Student: The target is bacterial RNA polymerase subunit sigma-70: MSKPRPLQLVKPAPLSDAPDPGSGAARSLLVKAAQRGDVRAFAELVDAYYARCLRFAMHMLANRGDAEEAVQDTFVRVYRALPGYEERESFEPWLFRILANRCRSAGARERRRSEFVEFGEVPERVTGHRHDETFAWREEISRALLALPAEQREAFLMRHVEDLTYDDMAIATGAGISALKMRVKRACDALKIRLTEDRGARRD

The starting nanobody is: QLQLVESGGGLVQAGGSMRLSCAASRNINDYFMGWHRQAPGKQRELVAKILDDRTSYADSVKGRFTISRDNTKNTVYLQMNSLKVEDTAVYYCAALFFFSLEGYWGQGTQVTVSS

Predicted starting complex, target first:
Amino acid sequence: MSKPRPLQLVKPAPLSDAPDPGSGAARSLLVKAAQRGDVRAFAELVDAYYARCLRFAMHMLANRGDAEEAVQDTFVRVYRALPGYEERESFEPWLFRILANRCRSAGARERRRSEFVEFGEVPERVTGHRHDETFAWREEISRALLALPAEQREAFLMRHVEDLTYDDMAIATGAGISALKMRVKRACDALKIRLTEDRGARRD
Amino acid sequence: QLQLVESGGGLVQAGGSMRLSCAASRNINDYFMGWHRQAPGKQRELVAKILDDRTSYADSVKGRFTISRDNTKNTVYLQMNSLKVEDTAVYYCAALFFFSLEGYWGQGTQVTVSS
């Protein structure tokens, strides 16, 4: 009897989360080199963070094109702001602050287009999804995330998908830690409800 | 990482009952757990799912099947009552880690319902 294929969501690239005495220092050196105009150093920063930024934007926004644009705009803004950035081993939350702001702006534009578009002209959701069982779960998760208020979606993704600490999230969002914990809890509760809804009774 | 092992399958007469178990290798509190099945020549389909105390079911099994869990044993159950021949399938346990969205499958257990 053949074994079933494992259910594989596309696993994110392994984050290097092992404690490394030099990783924070190596990151700081790279940031400082990029600040001095070292184009190769900046390219390395982009390579290190692009996948995580796109993953975040793809979960925040309904349209892949909007997500890609938000990420591209983020790195343009990072490049321009880098000379004035004060490196204190907080580059990651600083980057996510810029990214979250771009995603909020893009999300507002998406909602306005939705509100003003004639019937039948609503922007198409992300294309390319498949009809296998793995894809159906991924599609369901995406719908549930998009149904959350933006600040709750953002807090959930930062804390649980991107593994930022609440201190980092406070830097990235400007919100207090108590408010962030409440946003994450509310997001978790809402997602659990939506992800357990009866598919047979669904009308979307 | 997470390993899932199904048990409890076998042969049963139509109208009978059977209980499947899915033992997880670690705590399942933050996992979205489910049962899927695949009949011969058919695509795998969702049967039931549970997250915390919230459940949902496919229309074809609603009222006959019950999903439940025992967190002290890291185990999810599928109680199947009023079994029909069309319930014959390989039943798979599935898990999705809520926070990282990583998914896992068990090896499957055969359920055969004879008339």
């Amino acid at each position: 009897m053949s074994k079933p294929r494992p259910l594989q969501l596309v696993k994110p690239a392994p984050l290097s989360d092992a404690p490394d005495p030099g990783s924070g220092a190596a990151r700081s050196l790279l940031v400082k080199a990029a600040q001095r105009g070292d184009v190769r150093a900046f390219a390395e920063l982009v390579d290190a963070y692009y996948a995580r930024c796109l993953r975040f934007a793809m979960h925040m926004l309904a349209n892949r094109g909007d997500a890609e644009e938000a990420v591209q705009d983020t790195f343009v803004r990072v490049y321009r702001a880098l000379p004035g950035y004060e490196e204190r081993e907080s580059f990651e939350p600083w980057l996510f602050r810029i990214l979250a702001n771009r995603c909020r702006s893009a999300g507002a534009r998406e909602r306005r287009r939705s509100e003003f578009v004639e019937f039948g002209e609503v922007p198409e959701r992300v294309t390319g999804h498949r009809h296998d069982e793995t894809f159906a779960w991924r599609e369901e998760i995406s719908r549930a995330l998009l149904a959350l208020p933006a600040e709750q979606r953002e807090a959930f993704l930062m804390r649980h998908v991107e593994d930022l600490t609440y201190d980092d999230m406070a830097i990235a969002t400007g919100a207090g830690i108590s408010a962030l914990k409440m946003r994450v809890k509310r997001a978790c509760d809402a997602l659990k409800i939506r992800l357990t809804e009866d598919r047979g009774a669904r009308r979307d | 990482q997470l390993q899932l092992v199904e048990s409890g399958g076998g042969l049963v007469q139509a109208g009978g009952s059977m209980r499947l178990s899915c033992a997880a290798s670690r705590n399942i509190n933050d996992y979205f757990m489910g049962w899927h099945r695949q009949a011969p020549g058919k695509q795998r389909e969702l049967v039931a799912k549970i997250l915390d105390d919230r459940t949902s079911y496919a229309d074809s099994v609603k009222g006959r099947f019950t999903i439940s869990r025992d967190n002290t044993k890291n185990t999810v159950y599928l109680q199947m009552n009023s079994l029909k021949v069309e319930d014959t399938a390989v039943y798979y346990c599935a898990a999705l880690f809520f926070f990282s969205l990583e998914g896992y499958w068990g090896q499957g257990t055969q359920v055969t319902v004879s008339s």

Tutor: All the structures and changes in binding here come from prediction, not measurement.

Student: Numbering each chain sequentially, what happens with F32I in the nanobody's CDR1, plus L96Y and L101I in CDR3?

Tutor: Together they are predicted to destabilize the complex. Neither the start nor this variant has a reliable pose, so contacts cannot explain why. The start remains the parent sequence, the one each variant builds on.

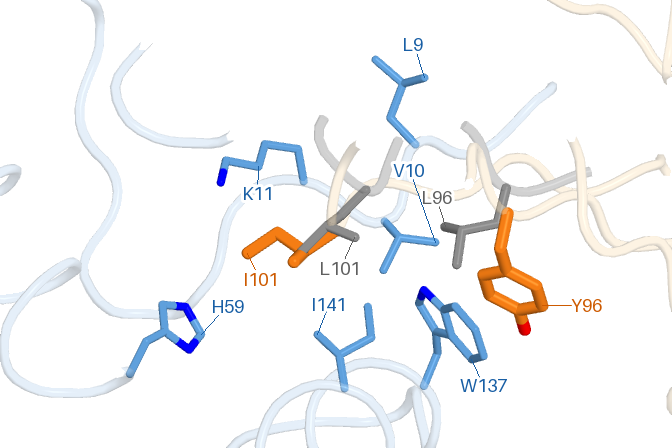
L101I and L96Y, with old side chains gray and new ones orange, beside target L9, V10, K11, H59, W137 and I141 in blue. The close-ups each come from a single predicted structure, whose polar contacts are dashed; the description keeps to bonds found in a majority of the models.

Student: What about Y57R in CDR2, with G103K and Y104I in CDR3?

Tutor: The modelled interface deteriorates. The variant adds two positive charges and removes two aromatic rings, but its placement is still uncertain and no single substitution can be blamed.

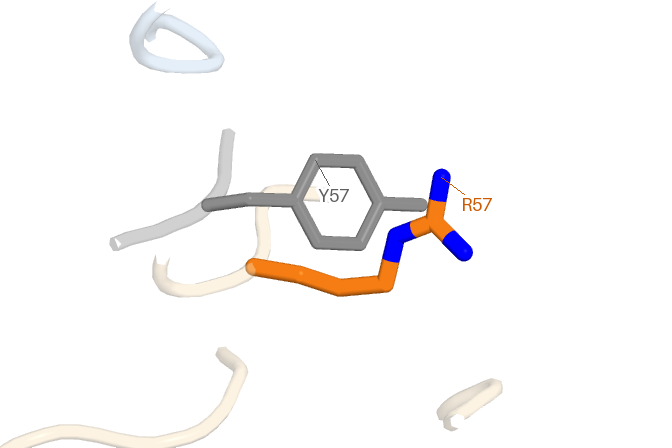
Y57R, with no target residue near enough to be drawn.

Student: And F32V alone?

Tutor: It is predicted to stabilize the complex greatly. The nanobody now takes a well-defined pose, with V32 against W137 and L195, both in target helices. A compact hydrophobic side chain probably lets this surface settle where phenylalanine crowds it. F32V enters the parent sequence.

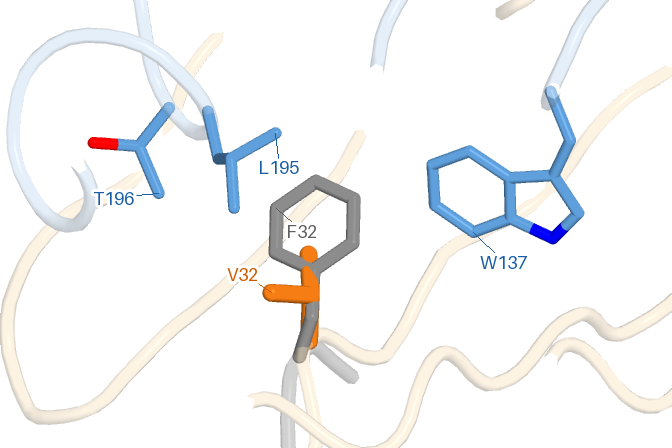
F32V beside target W137, L195 and T196.

Student: What does F99Y do in CDR3?

Tutor: The modelled interface improves, so F99Y is kept. Either ring rests against target H160. Elsewhere, binder K49 gains a hydrogen bond to the backbone of target E197, while binder W105 loses contact with target E133. The added hydroxyl has no evident partner, so the benefit may be indirect.

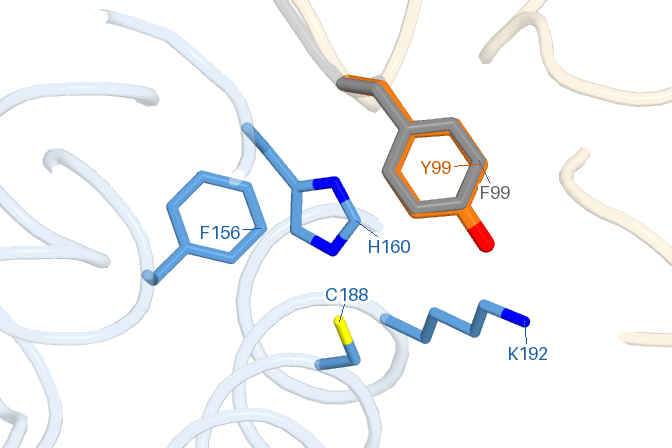
F99Y with target F156, H160, C188 and K192.

Student: Suppose D52V in CDR2 comes with F98W and L101S in CDR3.

Tutor: That is predicted to destabilize the complex severely, and the pose becomes unreliable. In the parent sequence, D52 forms a salt bridge with target K192, F98 nestles among target F156, C188, L191, K192 and L195, and L101 meets target H59, I141, F156 and V161. Removing the charge, enlarging the ring or replacing leucine with a small polar residue could each contribute.

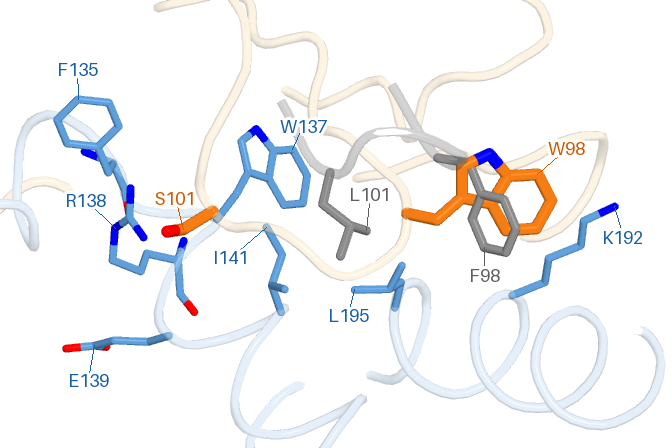
F98W and L101S, laid onto the parent sequence's pose, with target F135, W137, R138, E139, I141, K192 and L195.

Student: How does L51Y in CDR2 fare?

Tutor: The modelled interface deteriorates sharply. Tyrosine touches target K192 and T196 just as leucine does, but binder V32 parts from target L195, and binder D52 loses its salt bridge to target K192. The larger ring seems to disturb its neighbours without finding new partners.

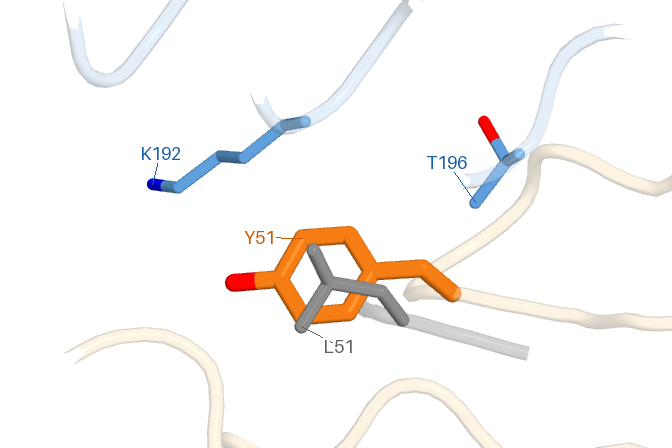
L51Y next to target K192 and T196.

Student: What about Y99R?

Tutor: Arginine here is predicted to destabilize the complex strongly. It still reaches target H160, yet binder V32 and K49 both lose their packing against target L195, and K49 loses its hydrogen bond to target E197. An aromatic ring may seat CDR3 better than a flexible, charged chain, with effects across the interface.

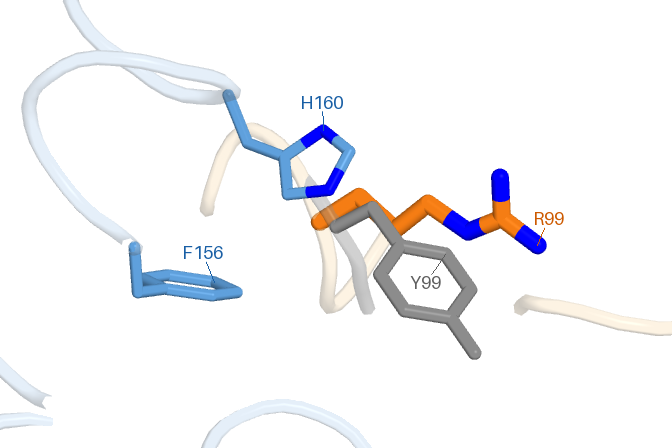
Y99R near target F156 and H160, with the old binder laid onto the new pose.

Student: Take S56G in CDR2, with L96I and G103I in CDR3.

Tutor: The modelled interface improves, and all three join the parent sequence. S56 lies against target D198 and hydrogen-bonds to it and to the backbone of target T196; glycine instead pairs backbone to backbone with T196. I96 keeps leucine's contacts with target W137 and I141 but gives up L195. I103 also reaches W137 and I141, where glycine has no steady partner.

In the binder's framework, Q43 gains target H131 and L46 gains target W137 and E140, although the salt bridge from binder D52 disappears. Fuller coverage of the hydrophobic helix face is a plausible reason, but the credit belongs to the set.

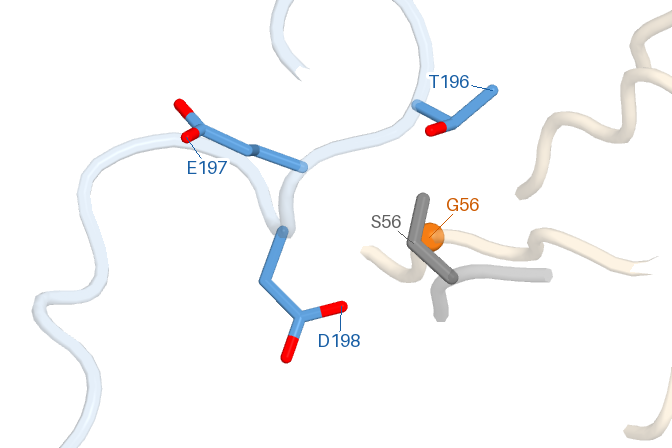
S56G alongside target T196, E197 and D198.

Student: What comes of K49M and D52M in CDR2, together with Y99W?

Tutor: They are predicted to destabilize the complex greatly, and the pose shifts. K49 lies along target W137, L195 and T196, forms a salt bridge with E140, and hydrogen-bonds to the backbones of L195 and E197. Methionine retains only W137. M52 leans on target K192, which aspartate merely grazes, and W99 trades target H160 for V161. Binder Q43 also loses target H131, and binder L101 loses target I141. The three effects cannot be separated here.

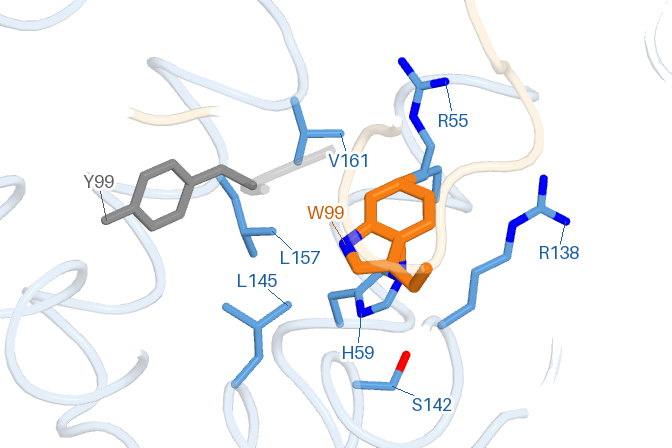
Y99W with target R55, H59, R138, S142, L145, L157 and V161, the old binder laid onto the new pose.

Student: And K49L by itself?

Tutor: The modelled interface deteriorates markedly. Leucine still touches target W137 and T196, but has no charged amine to offer E140 or the backbone carbonyls. Binder V32 loses target L195, and binder G56 loses its bond to T196. The salt bridge between binder D52 and target K192 returns without making up the difference. This site appears to need both lysine's hydrocarbon stem and its charged tip.

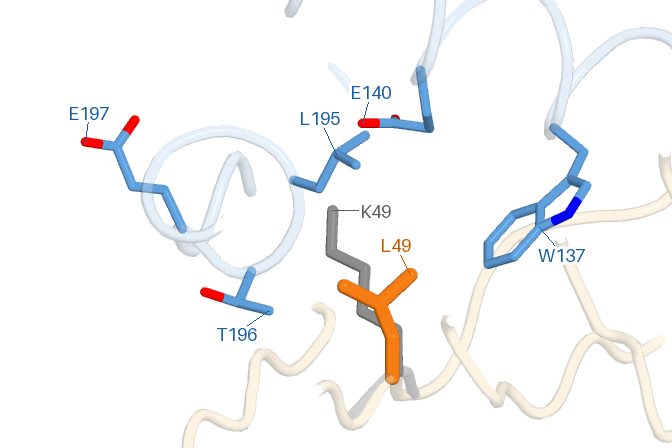
K49L among target W137, E140, L195, T196 and E197.

Student: What does Y57K do?

Tutor: The modelled interface is essentially unchanged in quality, so the parent sequence keeps Y57. Either residue hydrogen-bonds to target D198 through its own backbone, which may explain the tolerance. K57 adds a main-chain bond with target R199, while binder Q43 slips away from target H131.

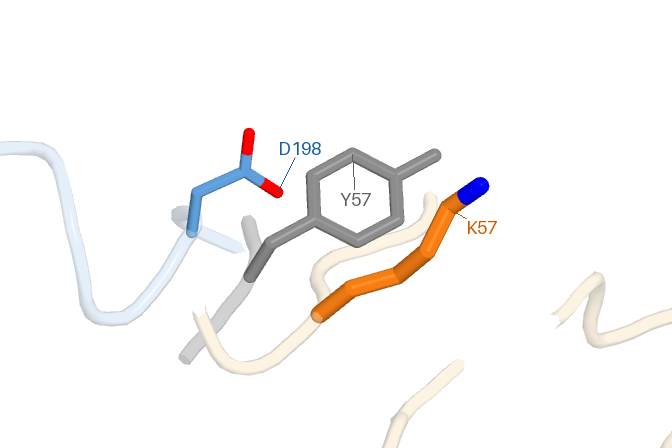
Y57K beside target D198.

Student: How about F98M?

Tutor: This substitution is predicted to destabilize the complex substantially. Methionine holds on to target L191, K192 and L195 but misses F156 and C188. Packing is also lost between binder L46 and target E140, and between binder K49 and target W137. The broad, rigid ring probably bridges these helical segments in a way a slender hydrophobic chain cannot.

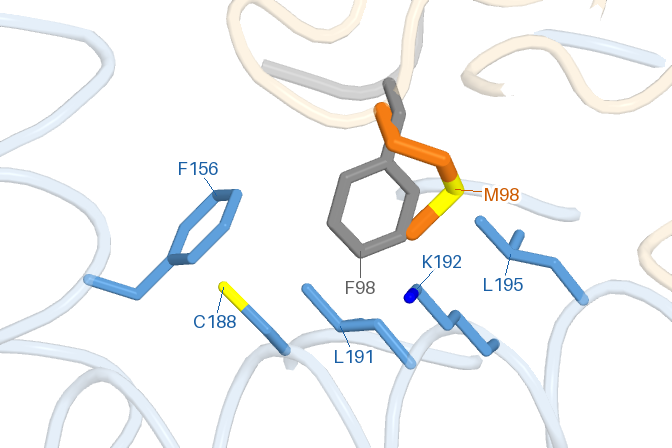
F98M with target F156, C188, L191, K192 and L195.

Student: And L101T?

Tutor: The modelled interface deteriorates drastically, leaving no dependable pose. Leucine sits among target H59, I141, F156 and V161, a largely nonpolar group. Threonine is shorter and carries a hydroxyl, so it likely fills that space poorly. The variant containing L101S fits this reading, though it does not isolate the position.

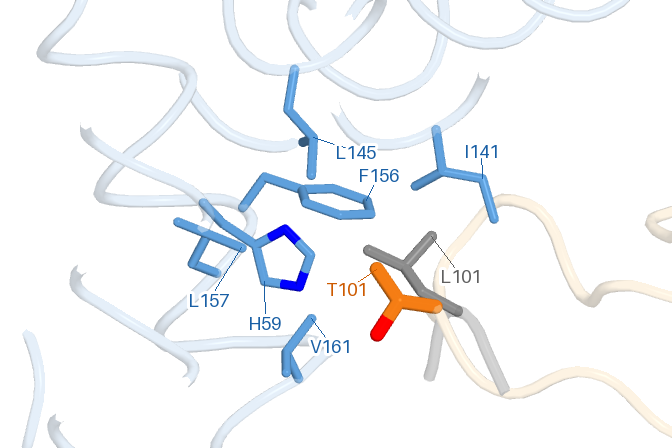
L101T amid target H59, I141, L145, F156, L157 and V161.

Student: What if V32F and I96L are combined with E102Q in CDR3?

Tutor: The combination is predicted to destabilize the complex greatly. F32 adds target K192 to valine's partners, W137 and L195. L96 touches target W137 and I141 as isoleucine does, and neither residue at binder position 102 has a lasting contact. Elsewhere, binder L46 loses target E140, binder K49 loses target W137, and binder G56 loses its bond to target T196. Crowding by phenylalanine would agree with the F32V result, but the other substitutions may contribute.

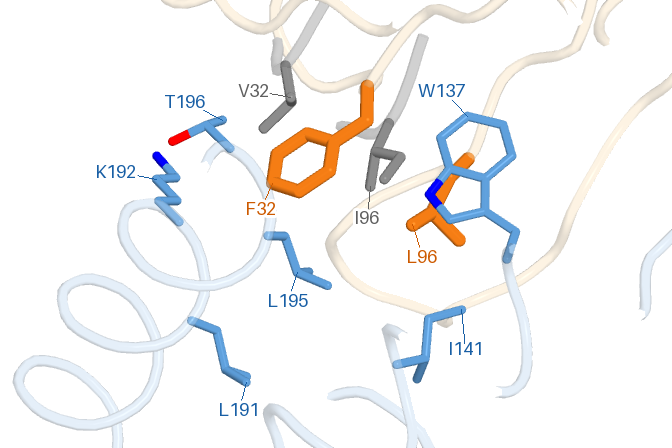
V32F and I96L with target W137, I141, L191, K192, L195 and T196.

Student: What happens with D52I?

Tutor: The modelled interface deteriorates. Aspartate only brushes target K192, isoleucine has no steady partner, and binder Q43 loses target H131. These contacts explain little, though a negative charge near the target's lysine may help even without a salt bridge.

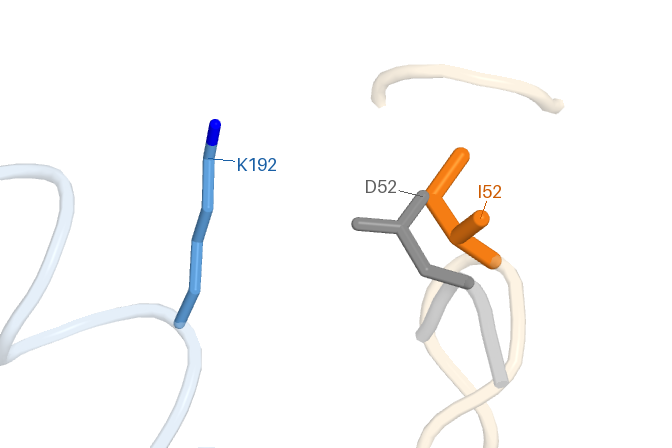
D52I near target K192.

Student: Which sequence comes out best overall?

Tutor: The one carrying F32V, S56G, L96I, F99Y and G103I. Its interface is confidently modelled and greatly improved over the start: QLQLVESGGGLVQAGGSMRLSCAASRNINDYVMGWHRQAPGKQRELVAKILDDRTGYADSVKGRFTISRDNTKNTVYLQMNSLKVEDTAVYYCAAIFFYSLEIYWGQGTQVTVSS

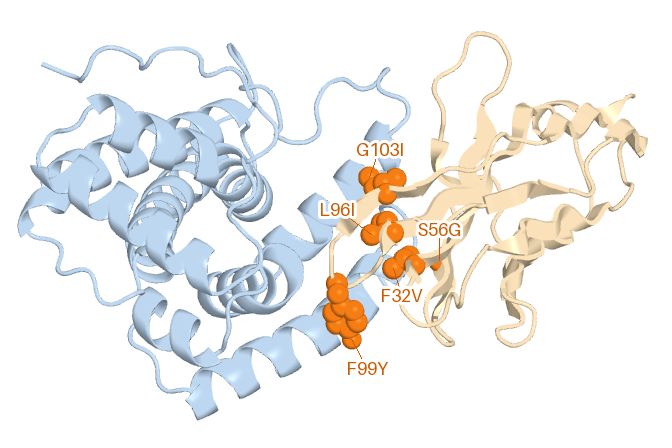
The whole final complex, with the target pale blue, the binder pale orange and the side chains that differ from the start as orange spheres.

Student: So what does this target want from a binder?

Tutor: The predictions favor closely fitted hydrophobic side chains on its helices. Binder V32, I96 and I103 gather around target W137, supported by binder H36, L46 and A94. In CDR3, phenylalanine at 98 spans target F156 and the stretch from C188 to L195, leucine at 101 fits between target I141, F156 and V161, and tyrosine at 99 rests on target H160.

They also favor polar anchors in CDR2. Lysine at 49 engages target E140 and the backbone of L195 and E197. The binder's backbone at 56 and 57 bonds to target T196 and D198, with either tyrosine or lysine acceptable at 57, and aspartate is preferred to isoleucine at 52.

The changes to avoid, on these predictions, are bulky rings at binder positions 32 and 51, loss of the charge at 49, flexible chains in place of the rings at 98 and 99, and a small polar residue at 101.